Side-chain swaps in a nanobody against a 2Fe-2S ferredoxin-type protein

The target was a 2Fe-2S ferredoxin-type domain-containing protein from Vibrionaceae.

Target sequence, possibly a single domain: MPKLIIKDTDETIEAEAGTPVSDLFEFDGLRSVPFNCMRGICGSCAVKPVTNIAHLGEVHEGEKGTLEILALCPSEYRLLCQCTLVRDSEVELA

Starting nanobody, numbered sequentially along the chain: ELQLVESGGGLVQAGGSLTVSCAASGFALSRYLMGWSRQAPGKERELVAAIWRRGHPYYADTVKGRFTISRDNAKNTLYLQMNSLKPEDTAMYYCAKLDGLFSPDAGYWGQGTQVTVSG

A model of the two together, with the target as the first chain:
Amino acid sequence: MPKLIIKDTDETIEAEAGTPVSDLFEFDGLRSVPFNCMRGICGSCAVKPVTNIAHLGEVHEGEKGTLEILALCPSEYRLLCQCTLVRDSEVELA
Amino acid sequence: ELQLVESGGGLVQAGGSLTVSCAASGFALSRYLMGWSRQAPGKERELVAAIWRRGHPYYADTVKGRFTISRDNAKNTLYLQMNSLKPEDTAMYYCAKLDGLFSPDAGYWGQGTQVTVSG
């Protein structure tokens, strides 16, 4: 099962591949990432993946637009509430 | 214990400049998303600038090009340099440890410092 590691705290959560990261927060006790809107607009869940960014699933135009508004480069940052855990992923808080 | 203490506010004429400071204690401000919000009487609190953990600045459109956010990690101090000030910039300015740019109620705030722009 893929792991999500929050490097800032070493928090580690395992889940089935394709699990929405919002479900890890809701049902699996993910605590180190601040979530708020869950709609990809507020920026609370912004992270910098240190693993391949695609391990967190597909990046859609809405997420890219929000990252640009947040002054974060979409090639380097993701909004975790818009992510799925596809493969092992390590992230740092934005 | 976390503390944020703002200072440097005052009265300035339109077109003038002012720098406000925020001394942080109890945490290293470089480890967090930090920012400046402002609130004028009868208006909602507005985020005006932020600095991401890695140093990338964010500015609201209303202040872009006129305000500069910076930090001095050795002094654990956040700054907001405000240039070309307008009467519309009159507000209480708050230093904040933010959870996200557009979630102002989810963060931790100082007591504020008043900036008044006359003219």
């Amino acid at each position: 099962m893929p792991k999500l590691i929050i490097k800032d705290t070493d928090e580690t959560i395992e889940a089935e591949a394709g699990t929405p990261v919002s479900d890890l927060f809701e049902f699996d006790g993910l605590r180190s990432v601040p979530f708020n809107c869950m709609r990809g607009i507020c920026g609370s869940c912004a992270v910098k993946p240190v693993t391949n960014i695609a391990h967190l699933g597909e990046v859609h135009e809405g997420e890219k637009g929000t990252l640009e508004i947040l002054a974060l480069c979409p090639s380097e940052y993701r909004l975790l509430c818009q992510c799925t855990l596809v493969r092992d992923s390590e992230v740092e808080l934005a | 214990e976390l503390q944020l203490v703002e200072s440097g506010g005052g009265l300035v004429q339109a077109g003038g400049s002012l720098t406000v400071s925020c001394a942080a204690s109890g945490f290293a401000l470089s480890r967090y998303l930090m920012g400046w919000s402002r609130q004028a009487p009868g208006k909602e609190r507005e985020l005006v600038a932020a600095i991401w953990r890695r140093g990338h600045p964010y500015y609201a459109d209303t202040v872009k090009g006129r305000f500069t956010i910076s930090r001095d990690n050795a002094k654990n101090t956040l700054y907001l340099q405000m240039n070309s000030l307008k009467p519309e910039d009159t507000a209480m300015y708050y230093c904040a440890k933010l959870d996200g740019l557009f979630s102002p109620d989810a963060g931790y705030w100082g007591q504020g410092t008043q900036v008044t722009v006359s003219g």

All structures and effects described here were predicted by computation and judged at the binding interface, not measured.

The first trial made the swap Trp52Tyr in the binder's CDR2 loop, and as a result predicted affinity increased. Tryptophan had lain against the target's Ala46, Leu70, Leu72 and Ala94 and hydrogen-bonded to the Leu70 backbone. Tyrosine kept that bond and the packing with Leu72 and Ala94, while the binder's His56 traded a hydrogen bond to target Tyr77 for one to the Ala71 backbone. The smaller ring may have let the loop settle better. This variant became the working design.

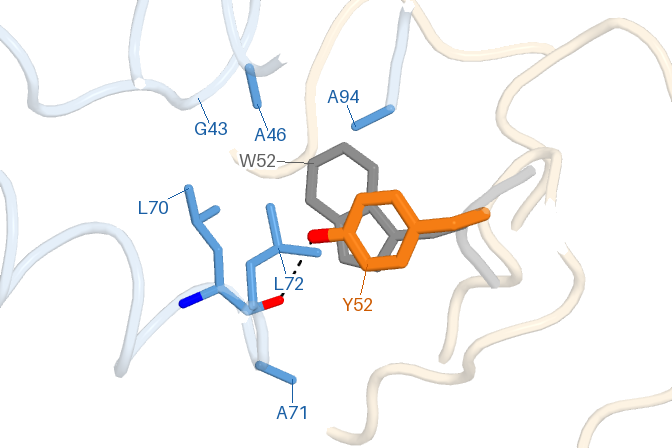
Trp52Tyr, with the old side chain in gray, the new one in orange, and target residues including Leu70, Leu72 and Ala94 in blue. Throughout, dashed lines are the polar contacts of just the one model drawn; the discussion ignores those that don't recur across predictions.

The second trial, Asp105Glu in CDR3, was predicted to be about neutral for binding. Neither acid made lasting contact with the target, so the extra length apparently had nothing to reach. The working design kept Asp105.

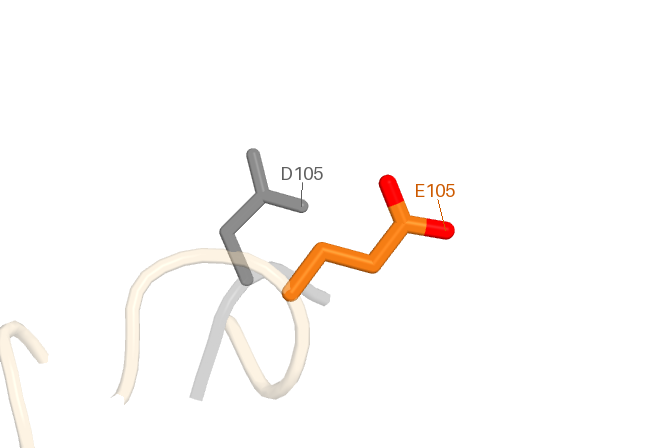
Asp105Glu, with no target residue near enough to draw.

After Tyr52Met, the third trial, the modelled interface was plausibly far less stable. No reliable bound arrangement emerged, and the swap was dropped. Methionine is hydrophobic, but it lacks both a flat ring to lay against target Leu72 and Ala94 and a side-chain donor for the Leu70 backbone, features that tryptophan and tyrosine share.

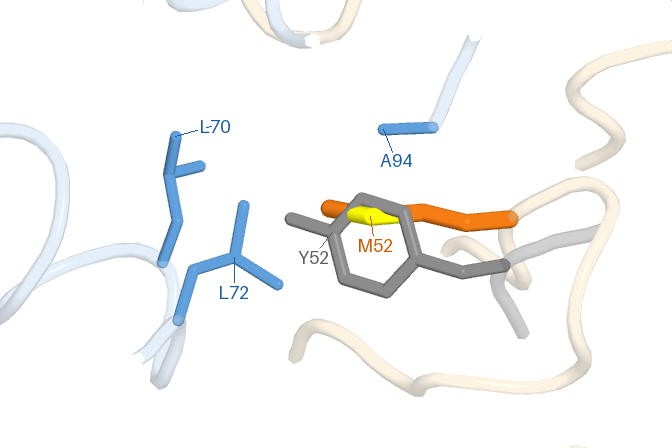
Tyr52Met beside target Leu70, Leu72 and Ala94.

The fourth trial paired Ser103Ala with Ala106Ser in CDR3, and on this prediction the pair would make binding stronger. Position 103 gave up a hydrogen bond to target Asn36 and rested against Cys42 instead. Position 106, previously out of steady contact, now grazed Asn36. A small nonpolar group may suit the spot beside Cys42, though neither swap was tested alone. Both entered the working design.

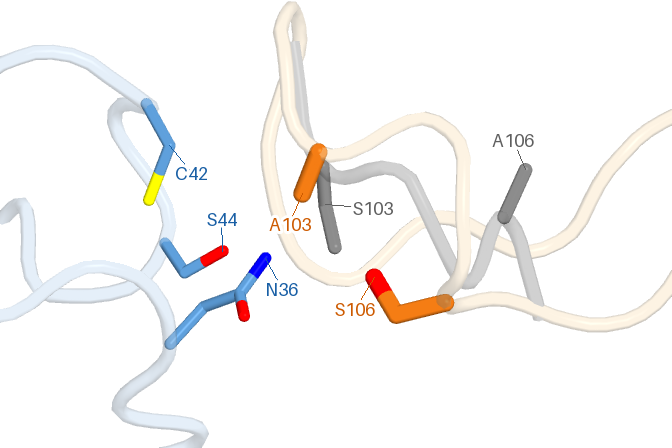
Ser103Ala and Ala106Ser with target Asn36, Cys42 and Ser44.

In the fifth trial, Tyr58His in CDR2 and Asp99Asn in CDR3 strongly disfavored predicted binding to the target. Tyr58 had leaned on target Ala71, and Asp99 on target Pro34, but the variant could not be placed with confidence. The smaller ring, the lost charge or both could have been responsible, and neither swap was kept.

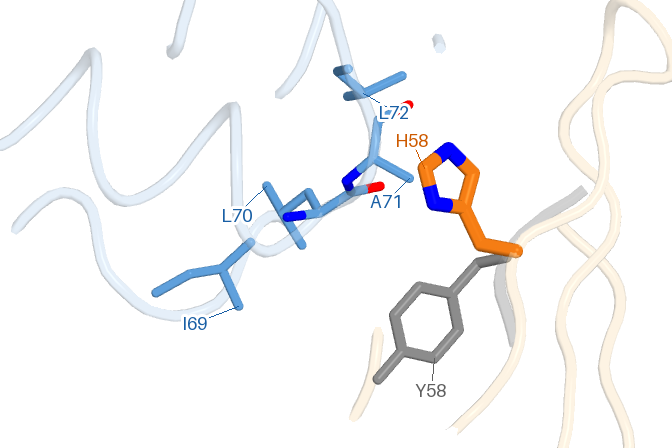
Tyr58His with target Ile69, Leu70, Ala71 and Leu72.

The sixth trial combined Tyr52Arg and Arg53Lys in CDR2, which probably left the modelled binder holding the target far less tightly. Arg53 had packed against target Leu93 and Ala94 and hydrogen-bonded to the Ala94 backbone. Lysine preserved its charge, whereas arginine at 52 replaced a ring with a charge beside nonpolar target residues. That made Tyr52Arg the likelier cause, though there was no dependable structure to check. Both were discarded.

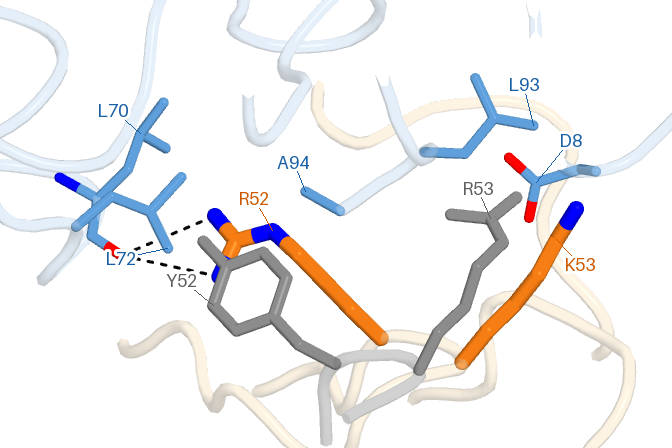
Tyr52Arg and Arg53Lys with target Asp8, Leu70, Leu72, Leu93 and Ala94.

As a result of Phe102Asn in CDR3, the seventh trial, predicted affinity fell steeply. Phenylalanine had nestled against target Cys42, Ile69 and Leu70, with a hydrogen bond between its backbone and that of Cys42. A short polar amide presumably could not cover this hydrophobic patch, and no convincing complex was found. Phe102 stayed.

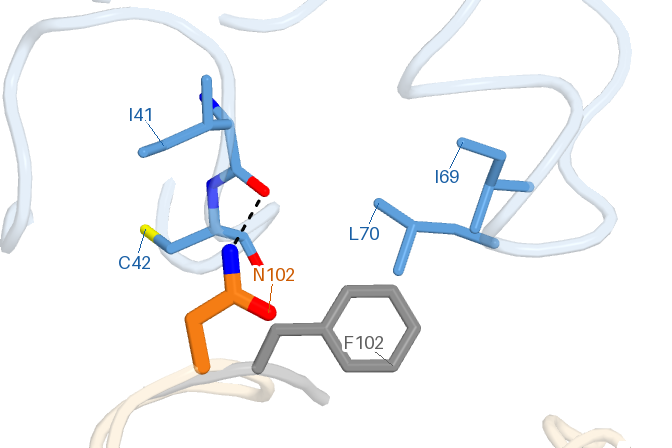
Phe102Asn with target Ile41, Cys42, Ile69 and Leu70.

The eighth trial, His56Asn in CDR2, was computed to be favorable for binding. By this stage histidine only brushed target Ala71, while asparagine lightly touched Ala71, Leu72 and Tyr77. The smaller polar group may have fitted this edge more easily, although such faint contacts explain little. The swap was carried forward.

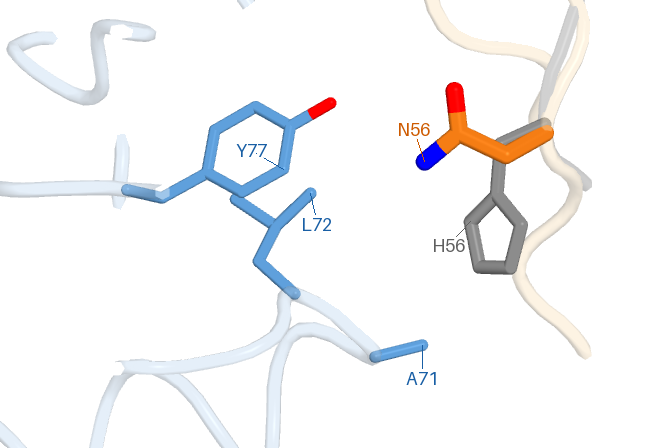
His56Asn with target Ala71, Leu72 and Tyr77.

After Asp105Glu and Gly107Ala in CDR3, the ninth trial, the predicted interface was plausibly much less stable. Neither original residue had steadily touched the target, so the contacts did not explain why the variant lacked a trustworthy placement. The working design was unchanged.

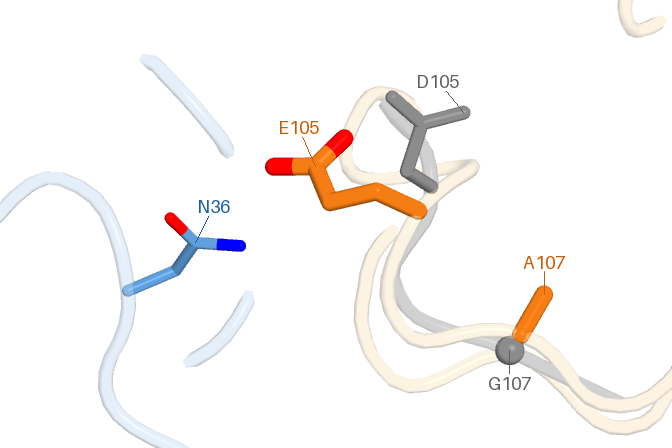
Asp105Glu and Gly107Ala with target Asn36.

The tenth trial joined Pro57Leu in CDR2 to Asp105Glu, and on this prediction they would make binding far weaker. Pro57 had only skimmed target Ala71, and Asp105 had no steady partner, yet the binding position became uncertain. Proline restricts the backbone, so loop shape may have been involved. The pair was set aside.

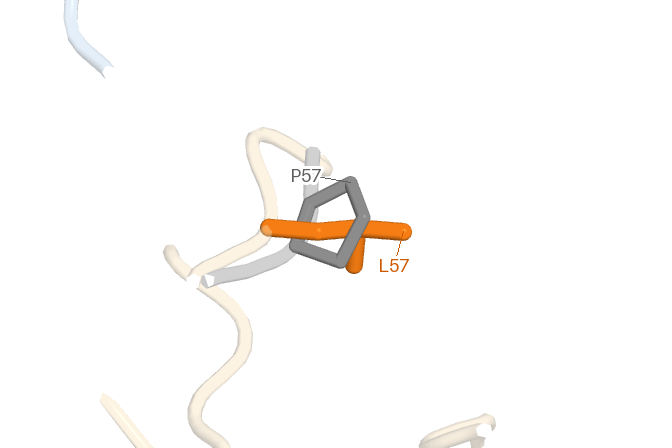
Pro57Leu, with no target residue within drawing range.

In the eleventh trial, Pro57Leu alone strongly disfavored computed binding to the target. Again no reliable complex emerged, showing that this loss did not require Asp105Glu. Proline's light touch on target Ala71 seemed too small to account for it. Pro57 was retained.

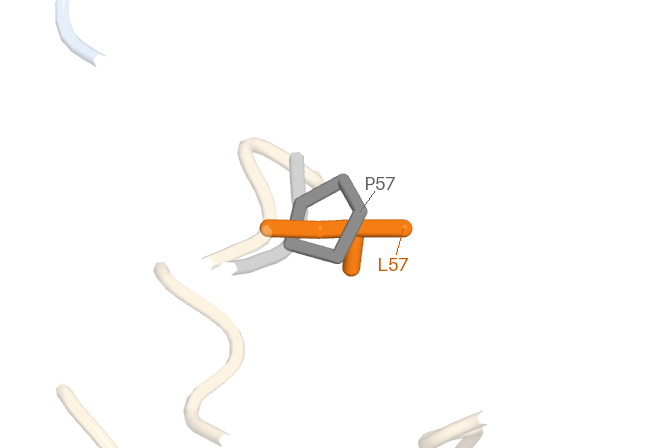
Pro57Leu, with no target residue close enough to show.

The twelfth trial, Leu98Met with Asp105Glu in CDR3, probably left the modelled binder gripping the target much less tightly. Neither position had held a steady target contact, and the variant's placement was doubtful, so the cause remained unclear. Neither swap was adopted.

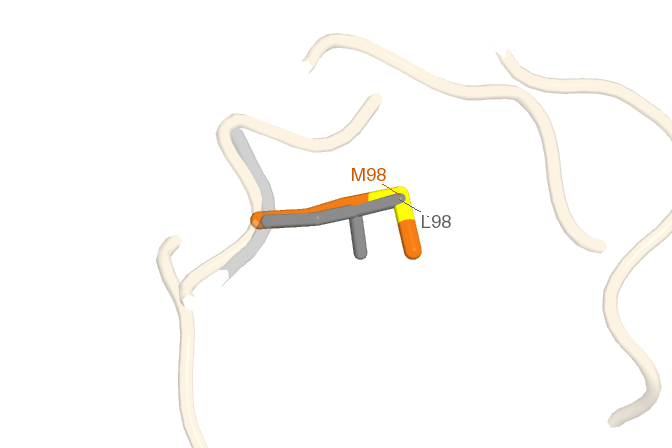
Leu98Met, with no target residue near enough to draw.

As a result of Arg31Thr in CDR1 together with Pro57Leu, the thirteenth trial, predicted affinity roughly held. Position 31 had no steady contact before or after, and Leu57 grazed target Ala71 as proline had. The binder's Asn56 gained packing against target Leu72 and a hydrogen bond to Tyr77. Arg31Thr thus appeared to offset the cost of Pro57Leu, by a route the contacts did not reveal. With no net gain, the working design stayed as it was.

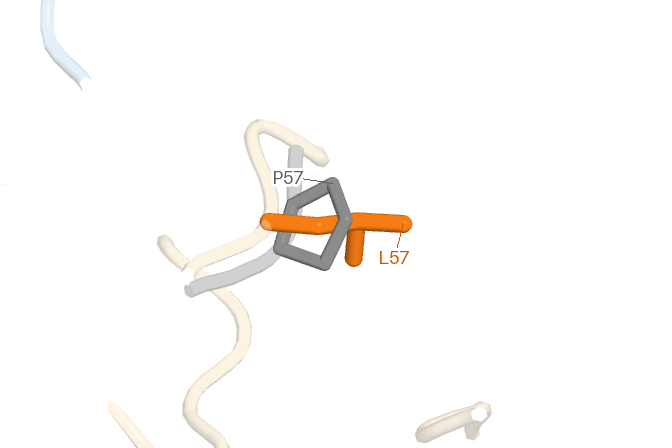
Pro57Leu, with no target residue close enough to appear.

The fourteenth trial, Tyr52Phe with Asp99Glu, was predicted to be highly unfavorable for binding. Phenylalanine lacks the hydroxyl needed to bond to the backbone of target Leu70, and glutamate lengthened a side chain that had rested on target Pro34. Either could have been why no credible complex emerged, and both were rejected.

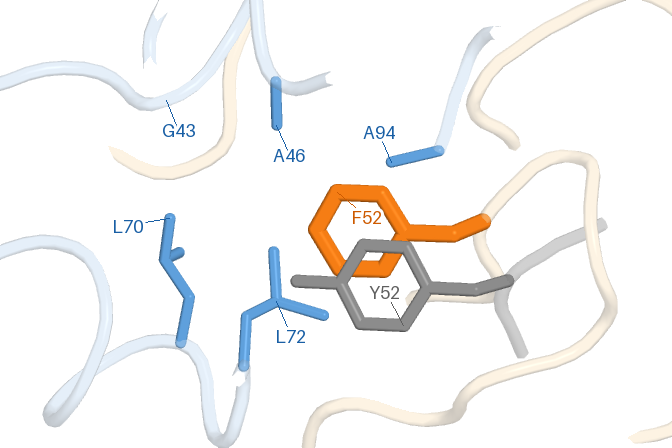
Tyr52Phe with target Gly43, Ala46, Leu70, Leu72 and Ala94.

After Arg31Thr and Gly107Ala, the fifteenth trial, the computed interface was plausibly more stable. Neither position steadily contacted the target before or after, but the binder's Tyr58 gained packing against target Leu70. The effect was presumably indirect and could not be assigned to either swap. Both joined the working design, although Gly107Ala had earlier fared badly alongside Asp105Glu.

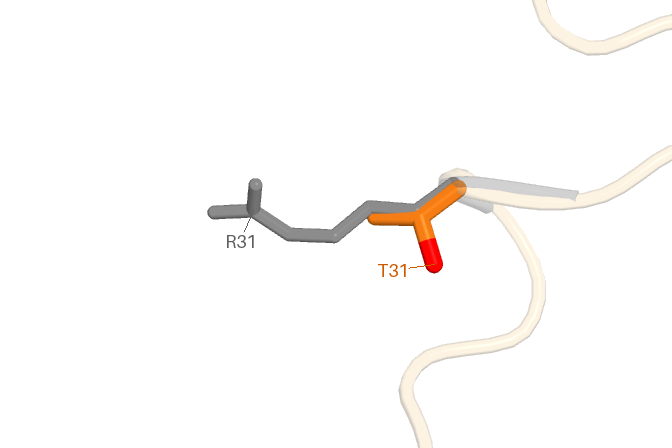
Arg31Thr, with no target residue within drawing range.

The sixteenth trial made Phe102Leu and Ser106Asn in CDR3, which on this prediction would make binding far weaker. Leucine kept the backbone bond to target Cys42 and the packing with Cys42 and Leu70, but no longer reached Ile69. The binder's Asn106 brushed target Asn36, and its Tyr58 lost contact with target Ala71. Poorer coverage of the hydrophobic patch would agree with the Phe102Asn result, though Ser106Asn may have contributed. Neither swap was kept.

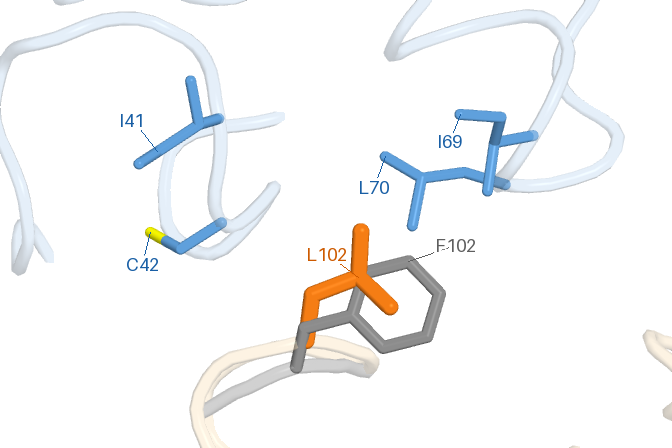
Phe102Leu with target Ile41, Cys42, Ile69 and Leu70.

The best design overall came from the fifteenth trial and carried Arg31Thr, Trp52Tyr, His56Asn, Ser103Ala, Ala106Ser and Gly107Ala. Its predicted binding was far better than that of the starting nanobody, and its interface was modelled with confidence.

Final sequence: ELQLVESGGGLVQAGGSLTVSCAASGFALSTYLMGWSRQAPGKERELVAAIYRRGNPYYADTVKGRFTISRDNAKNTLYLQMNSLKPEDTAMYYCAKLDGLFAPDSAYWGQGTQVTVSG

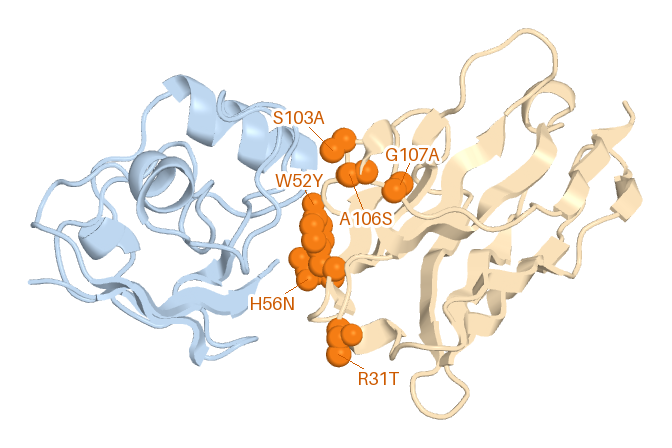
The whole final complex, with the target in pale blue, the binder in pale orange and the side chains that differ from the start as orange spheres.

Against this target, the predictions favored aromatic binder residues gathered around target Leu70. Binder position 52 did best with tyrosine, a ring that could cover target Leu72 and Ala94 while donating a hydrogen bond to the Leu70 backbone. Position 102 did best with phenylalanine, spanning target Cys42, Ile69 and Leu70. The binder's Tyr58 and Leu101 added packing against Leu70, and its Asp99 rested on target Pro34. Binder Arg53 held target Leu93 and Ala94, while Arg54, never varied, formed a salt bridge with target Glu92 despite lying against the like-charged Lys48. Around this core, the predictions favored small side chains: asparagine at 56, and alanine at 103 paired with serine at 106.

The predictions disfavored variants that lost the ring at 52 or 102, and also the conservative-looking pairs that altered Asp99 along with Tyr52 or Tyr58. Asp105Glu offered nothing alone, and every pair containing it fared far worse. Pro57Leu and Gly107Ala gave different outcomes depending on the swaps that accompanied them, so even positions with little or no target contact were best judged in the full sequence that carried them.